The target is the AsnC/Lrp ligand binding domain-containing transcription regulator from the TACK group.

Target sequence: MILVSACVLIRTSHGKFKEAVERIQQIKGVARVFPVLGRYDAVADVECPSISELGSTVVRISRLAGVVFTETLVEVQKQE

Starting nanobody, numbered sequentially along the chain: QVQLVESGGGMVQPGGSLRLSCAASGFEFEYWRMSWVRRAPGKGPEWVSSISGSGGSTLYADSVKGRFTISRDNAKNTLYLQMNSLKPEDTALYYCAKGNVLRPGGNYDWGQGTQVTVSS

A model of the two together, with the target as the first chain:
Amino acid sequence: MILVSACVLIRTSHGKFKEAVERIQQIKGVARVFPVLGRYDAVADVECPSISELGSTVVRISRLAGVVFTETLVEVQKQE
Amino acid sequence: QVQLVESGGGMVQPGGSLRLSCAASGFEFEYWRMSWVRRAPGKGPEWVSSISGSGGSTLYADSVKGRFTISRDNAKNTLYLQMNSLKPEDTALYYCAKGNVLRPGGNYDWGQGTQVTVSS
Repeated sequence: MILVSACVLIRTSHGKFKEAVERIQQIKGVARVFPVLGRYDAVADVECPSISELGSTVVRISRLAGVVFTETLVEVQKQE
Repeated sequence: QVQLVESGGGMVQPGGSLRLSCAASGFEFEYWRMSWVRRAPGKGPEWVSSISGSGGSTLYADSVKGRFTISRDNAKNTLYLQMNSLKPEDTALYYCAKGNVLRPGGNYDWGQGTQVTVSS
């Protein structure tokens, strides 16, 4: 059962977009990655069983060649 | 609207083989990791295998490693599971699933399932 969801916003370096996206999609915690227009170049939906695994997944994404920086938006669970 | 339709199940003897298919529509199939999940009689869902959007990374539950092979054809929006050396404990309703998220209760991104029965 997957307990934690997040959206990772990814900026890629010029000319490295396709390469970075292909590598990101291969990471276990990444359920989807797709291109966007704007300040960022891609969005990854990350689904992990724990905050610890979420953190490891984000670090793996951020360290890939062609990834300039990322911003992670963790889903807020419904209250009450 | 997301639709996932599984097929290829049936009755086989131990040691037999089956190939399951899952036809997908209503979403960008190539962007999504896909999974096979099974539900044996009287048990909760058990993850079986997953495959990355491009097909470059595959993962398997220990109970099926070496016997099952997951694959996908992004041109046909179809996910496959080749099941060899089937055992009675593989008897279950097999579902394909979009992504890694399993949420109880609801019409989330599961198919109707295809029954696999392995018996002497």

All structures and binding outcomes described here are predicted, and none has been measured.

The first variant combines R33→G in the nanobody's CDR1 with N100→D in CDR3, and predicted affinity falls sharply. In the starting design, R33 hydrogen-bonds to the target backbone at Q26, I27 and V30, while N100 bonds to the backbone of target K28 and lies against target E47. The variant has no reliable pose. Glycine removes the arginine's bonding group, and aspartate would put a negative charge beside E47, so either swap could be responsible.

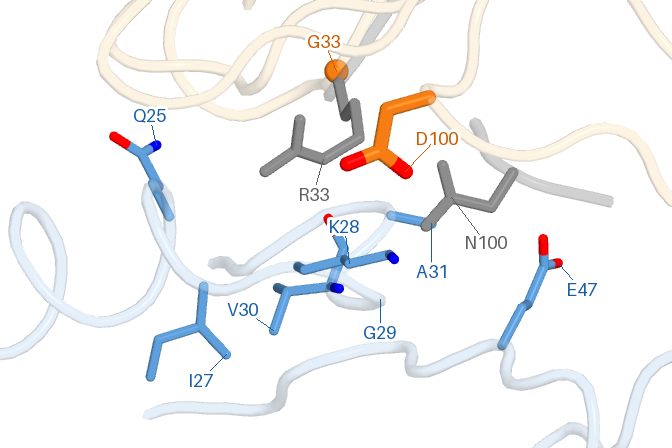
R33→G and N100→D near target I27, K28, V30 and E47, with old side chains gray, new ones orange and target residues blue. Only one of the repeated predictions is pictured each time, with dashes for its possible hydrogen bonds; the text follows the consensus of the predictions, so the two can differ.

Made alone, N100→A is expected to hurt. Alanine cannot supply the side-chain hydrogen bond to the backbone of target K28, and the complex is no longer modelled with confidence. This suggests that the asparagine amide helps to seat CDR3.

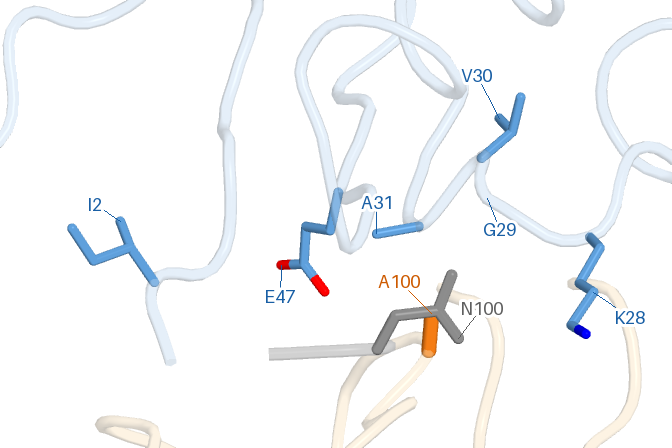
N100→A, with target K28, G29 and E47.

With Y31→V and N100→L together, computed binding goes down steeply. Binder Y31 rests against target R32, F34 and P35, and its backbone pairs with that of target V33. Valine would cover less of this surface, and leucine resembles asparagine in size but lacks its amide. No dependable pose emerges, and the two effects cannot be separated.

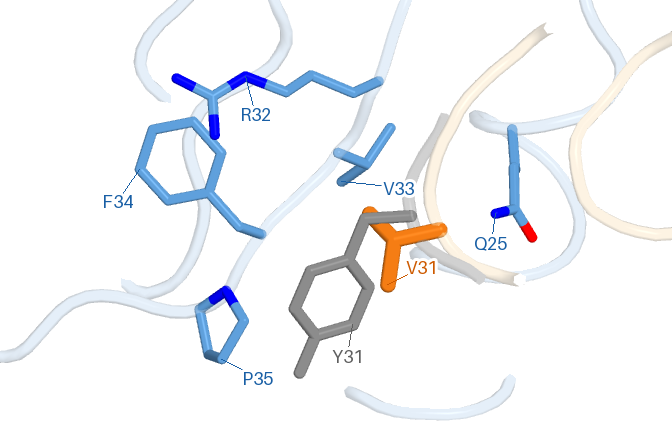
Y31→V, with target R32, V33, F34 and P35.

The pair N100→R and L102→W is strongly disfavored by the calculation. Binder L102 only grazes target M1, so it has little contact to lose, whereas N100 is held between target K28 and E47. Arginine might seem a good partner for that glutamate, yet the variant finds no settled placement. Its length may be unsuitable, or the tryptophan may be at fault.

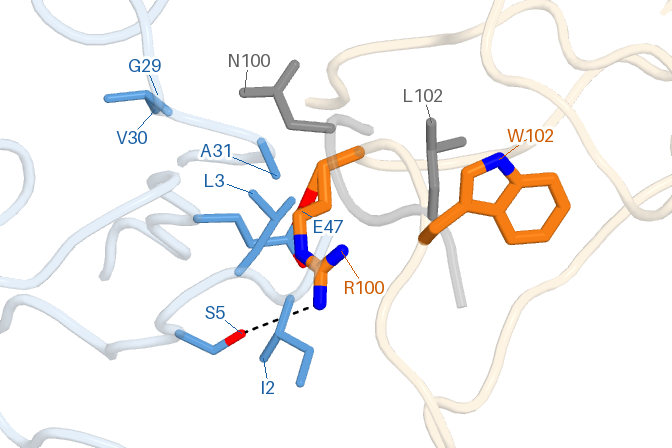
N100→R and L102→W, with target L3, G29, A31 and E47.

Swapping G99→Y and V101→S in CDR3 is expected to hurt badly. Binder G99 lightly touches target A31 and E47, and binder V101 has no lasting contact. An aromatic ring may not fit where the glycine sits, although the uncertain pose and the second swap leave this unproven.

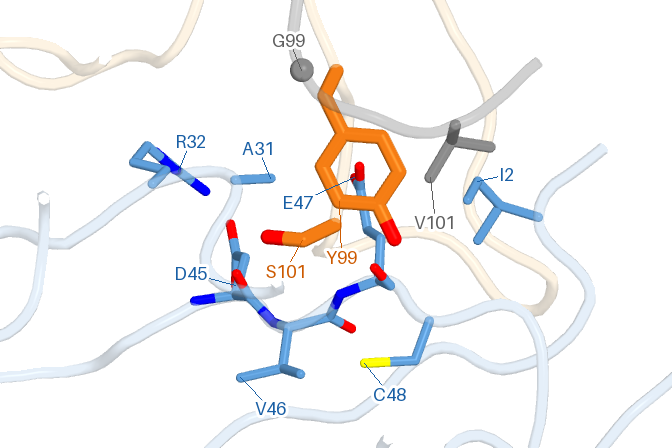
G99→Y and V101→S laid onto the earlier design's pose, with target A31, R32, D45 and E47.

With N100→Q and V101→L, predicted affinity falls. Glutamine keeps the amide that reaches the backbone of target K28 but carries it one carbon farther out, and the binder can no longer be placed reliably. Since V101 has no steady partner on the target, the amide's reach is a plausible cause, though leucine could also alter the loop.

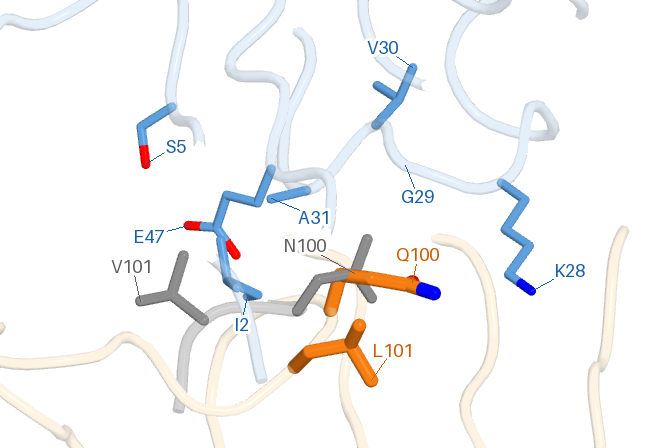
N100→Q and V101→L, with target K28, G29, V30 and E47.

In CDR2, S57→Y with L59→V sends computed binding down. Binder S57 lies against target Q26, and binder L59 against target K28. Tyrosine may crowd the first site, or valine may fall short of the lysine's aliphatic stem, but the modelled complex is too uncertain to decide. The starting design remains the incumbent.

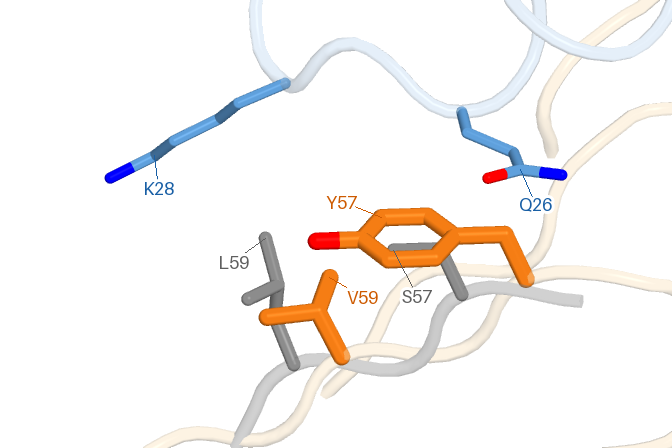
S57→Y and L59→V, with target Q26 and K28.

When S57→A is paired with L102→Y, predicted affinity rises. Alanine preserves the contact with target Q26. Where leucine merely brushed target M1, tyrosine lies against target L3, E47, C48 and P49, although binder N100 gives up its packing against E47. The ring's broader footprint is the likelier source of the gain, but neither swap is made alone here. Both pass into the new incumbent.

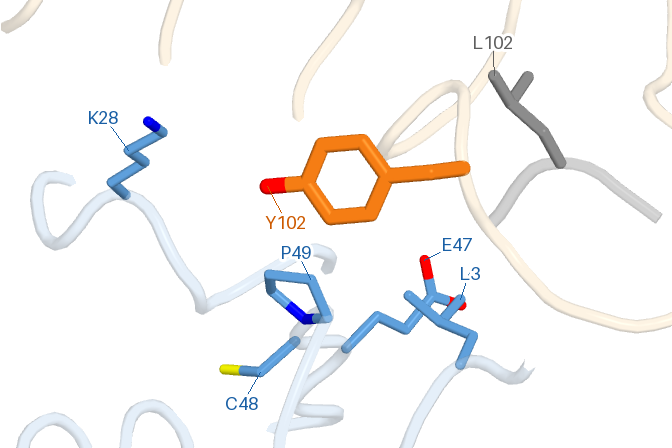
L102→Y, with target L3, E47, C48 and P49.

Adding A57→Q and P104→I is disfavored by the calculation. Glutamine keeps the contact with target Q26 and adds a hydrogen bond to its backbone, while isoleucine skims target M1 from a CDR3 position that had no steady contact. These contacts do not explain the decline, and neither swap is kept.

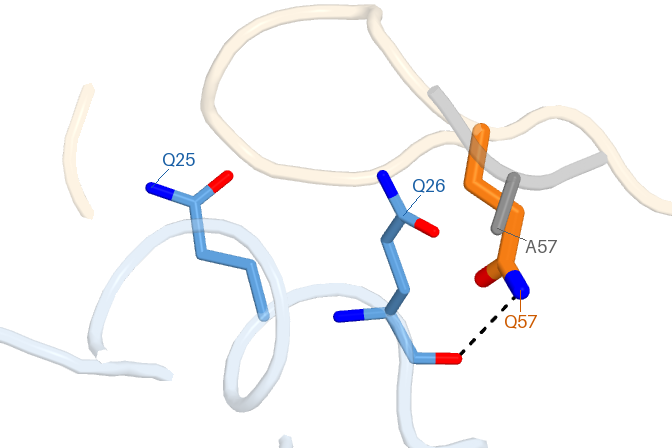
A57→Q, with target Q25 and Q26.

The single swap G99→R makes computed binding drop steeply. In the incumbent, the glycine only just meets target A31, and with arginine no credible pose remains. So large a loss from so slight a contact suggests that glycine matters for its small size or for the backbone shapes it allows.

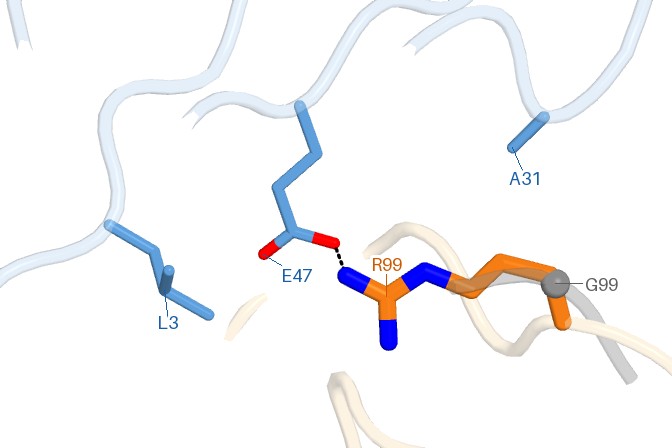
G99→R, with target L3, A31 and E47.

On its own, G53→A in CDR2 is expected to help. The binder's backbone at this position hydrogen-bonds to target Q25 both before and after the swap, and alanine now also rests against that residue. Elsewhere, binder N100 regains its packing against target E47. The added methyl group probably fills a small space without disturbing the existing bond, and A53 joins the incumbent.

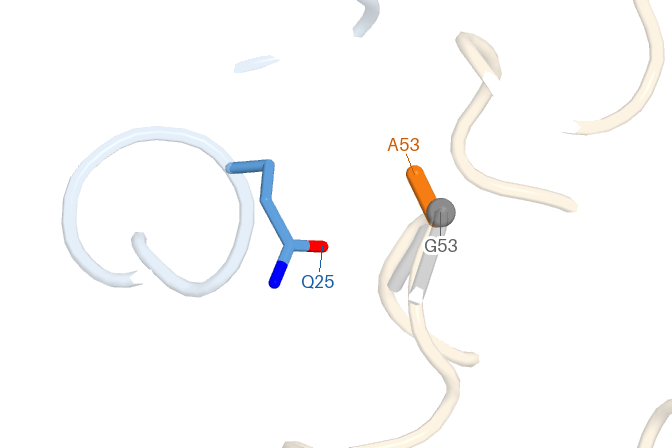
G53→A, with target Q25.

Together, G99→N and Y108→L in CDR3 are expected to hurt greatly. Both original residues make only faint contact, G99 with target A31 and E47 and Y108 with target M1, and the variant's placement is unresolved. The result fits a need for glycine at position 99, though the loss of Y108 may contribute.

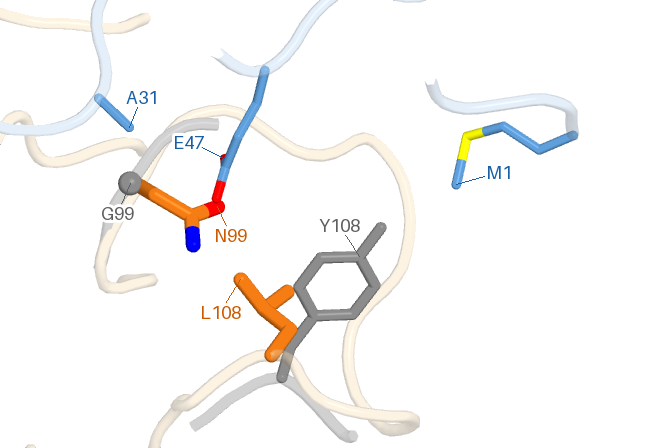
G99→N and Y108→L laid onto the earlier design's pose, with target M1, A31 and E47.

For R33→W with L59→F, predicted affinity falls far below that of the incumbent. Binder R33 by now hydrogen-bonds to the target backbone at Q25, Q26, I27, K28 and V30, and both it and binder L59 lie against target K28. Tryptophan's rigid ring, with a single donor, is unlikely to reproduce the network formed by arginine's guanidinium group. The variant has no trustworthy pose, however, and the bulkier phenylalanine may share the blame.

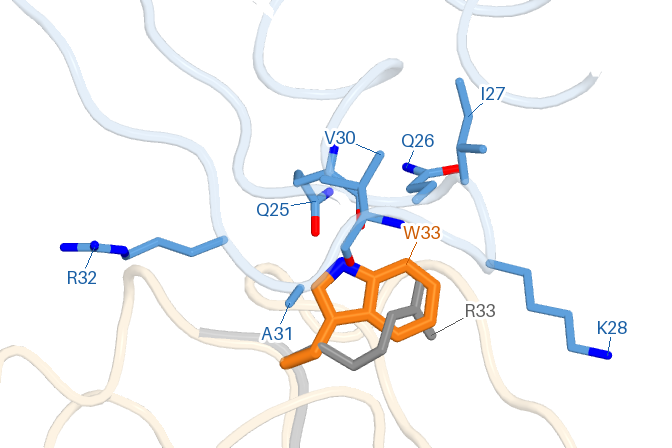
R33→W laid onto the earlier design's pose, with target Q25, Q26, I27, K28 and V30.

The CDR1 pair Y31→F and R33→Y is heavily disfavored by the calculation, and the model cannot settle on a complex. Phenylalanine retains the ring that covers target R32, F34 and P35, losing only a hydroxyl. Tyrosine at position 33 is the more drastic change, as it gives up arginine's charge and its array of donors to the target backbone. That loss is the more probable cause, in keeping with the other variants that replace R33, although each of them also carries a second swap.

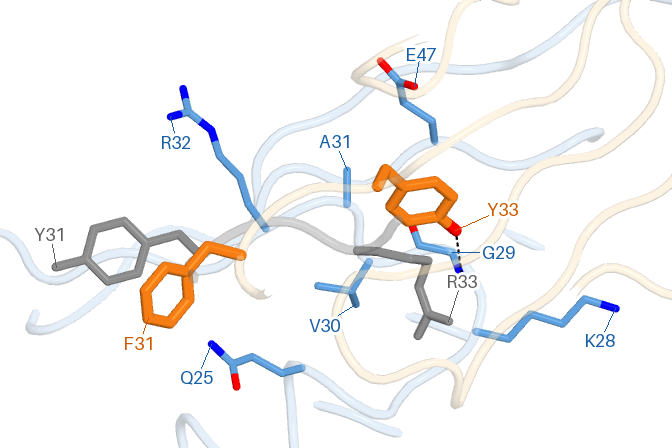
R33→Y and Y31→F, with target Q25, K28, V30, A31 and R32.

With G56→N in CDR2 and R103→G in CDR3, computed binding goes up. Binder G56 only grazes target Q26, whereas asparagine there forms a hydrogen bond to target E22. At position 103, a faint contact with target L3 disappears, and binder N100 loses its hydrogen bonds and packing with target E47. The new bond may outweigh these losses, or glycine may let CDR3 adopt an easier shape. The two contributions cannot be told apart, and both swaps enter the incumbent.

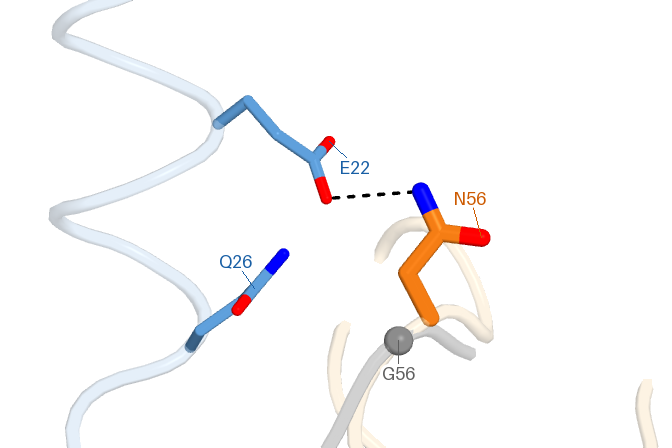
G56→N, with target E22 and Q26.

The single swap Y102→S lowers predicted affinity. Binder Y102 lies against target L3, E47, C48 and P49 and hydrogen-bonds to the backbone of E47, while serine holds no lasting contact. Binder N100 gains hydrogen bonds to target G29 and E47, but binder Y31 loses its backbone pairing with target V33. Since serine also bears a hydroxyl, the result suggests that the ring's surface and reach are what count. The incumbent keeps its tyrosine.

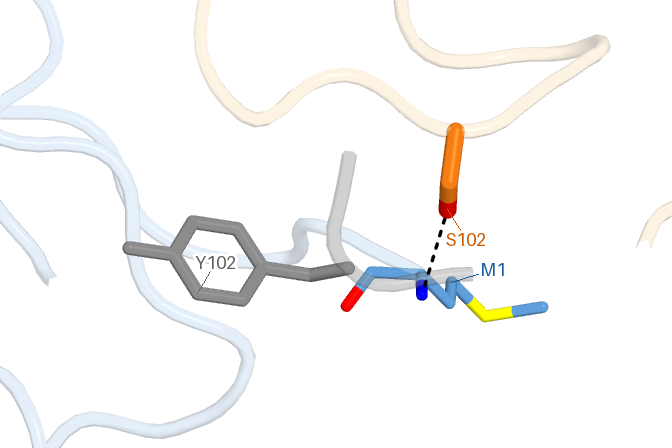
Y102→S, with the old binder laid onto the new pose and target M1 drawn.

The best design overall carries G53→A, G56→N, S57→A, L102→Y and R103→G. The calculation favors it over the starting nanobody by a wide margin, and its interface is predicted with moderate confidence.

Final nanobody sequence: QVQLVESGGGMVQPGGSLRLSCAASGFEFEYWRMSWVRRAPGKGPEWVSSISASGNATLYADSVKGRFTISRDNAKNTLYLQMNSLKPEDTALYYCAKGNVYGPGGNYDWGQGTQVTVSS

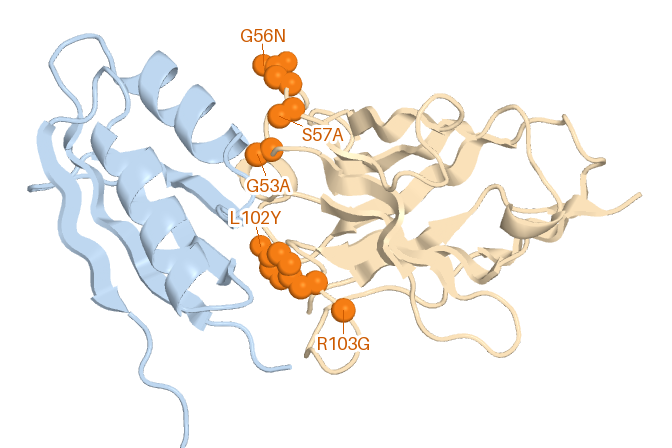
The whole final complex, with the target pale blue, the binder pale orange and the side chains that differ from the start as orange spheres.

Against this target, the predictions favor a binder that hydrogen-bonds to the backbone from target Q25 to A31 and lays aromatic rings on the neighboring surfaces. In CDR1, this means arginine at position 33 to supply the donors, with Y31 and W32 covering the target strand from A31 to P35. In CDR3, it means glycine at 99, asparagine at 100 to reach the backbone of target K28, and tyrosine at 102 to span target L3, E47, C48 and P49. CDR2 fares best with modest side chains: alanines at 53 and 57 against target Q25 and Q26, the polar S54 and N56 bonding to target E22, and L59 beside target K28.

Single swaps support A53, G99, N100 and Y102 most directly, while the other preferences, including glycine at 103, rest on paired swaps or modelled contacts. The predictions argue against replacing binder R33 or N100, adding a side chain at 99, or shrinking the ring at 102 to serine. With less certainty, they also disfavor larger residues at 57, even one that gains a hydrogen bond.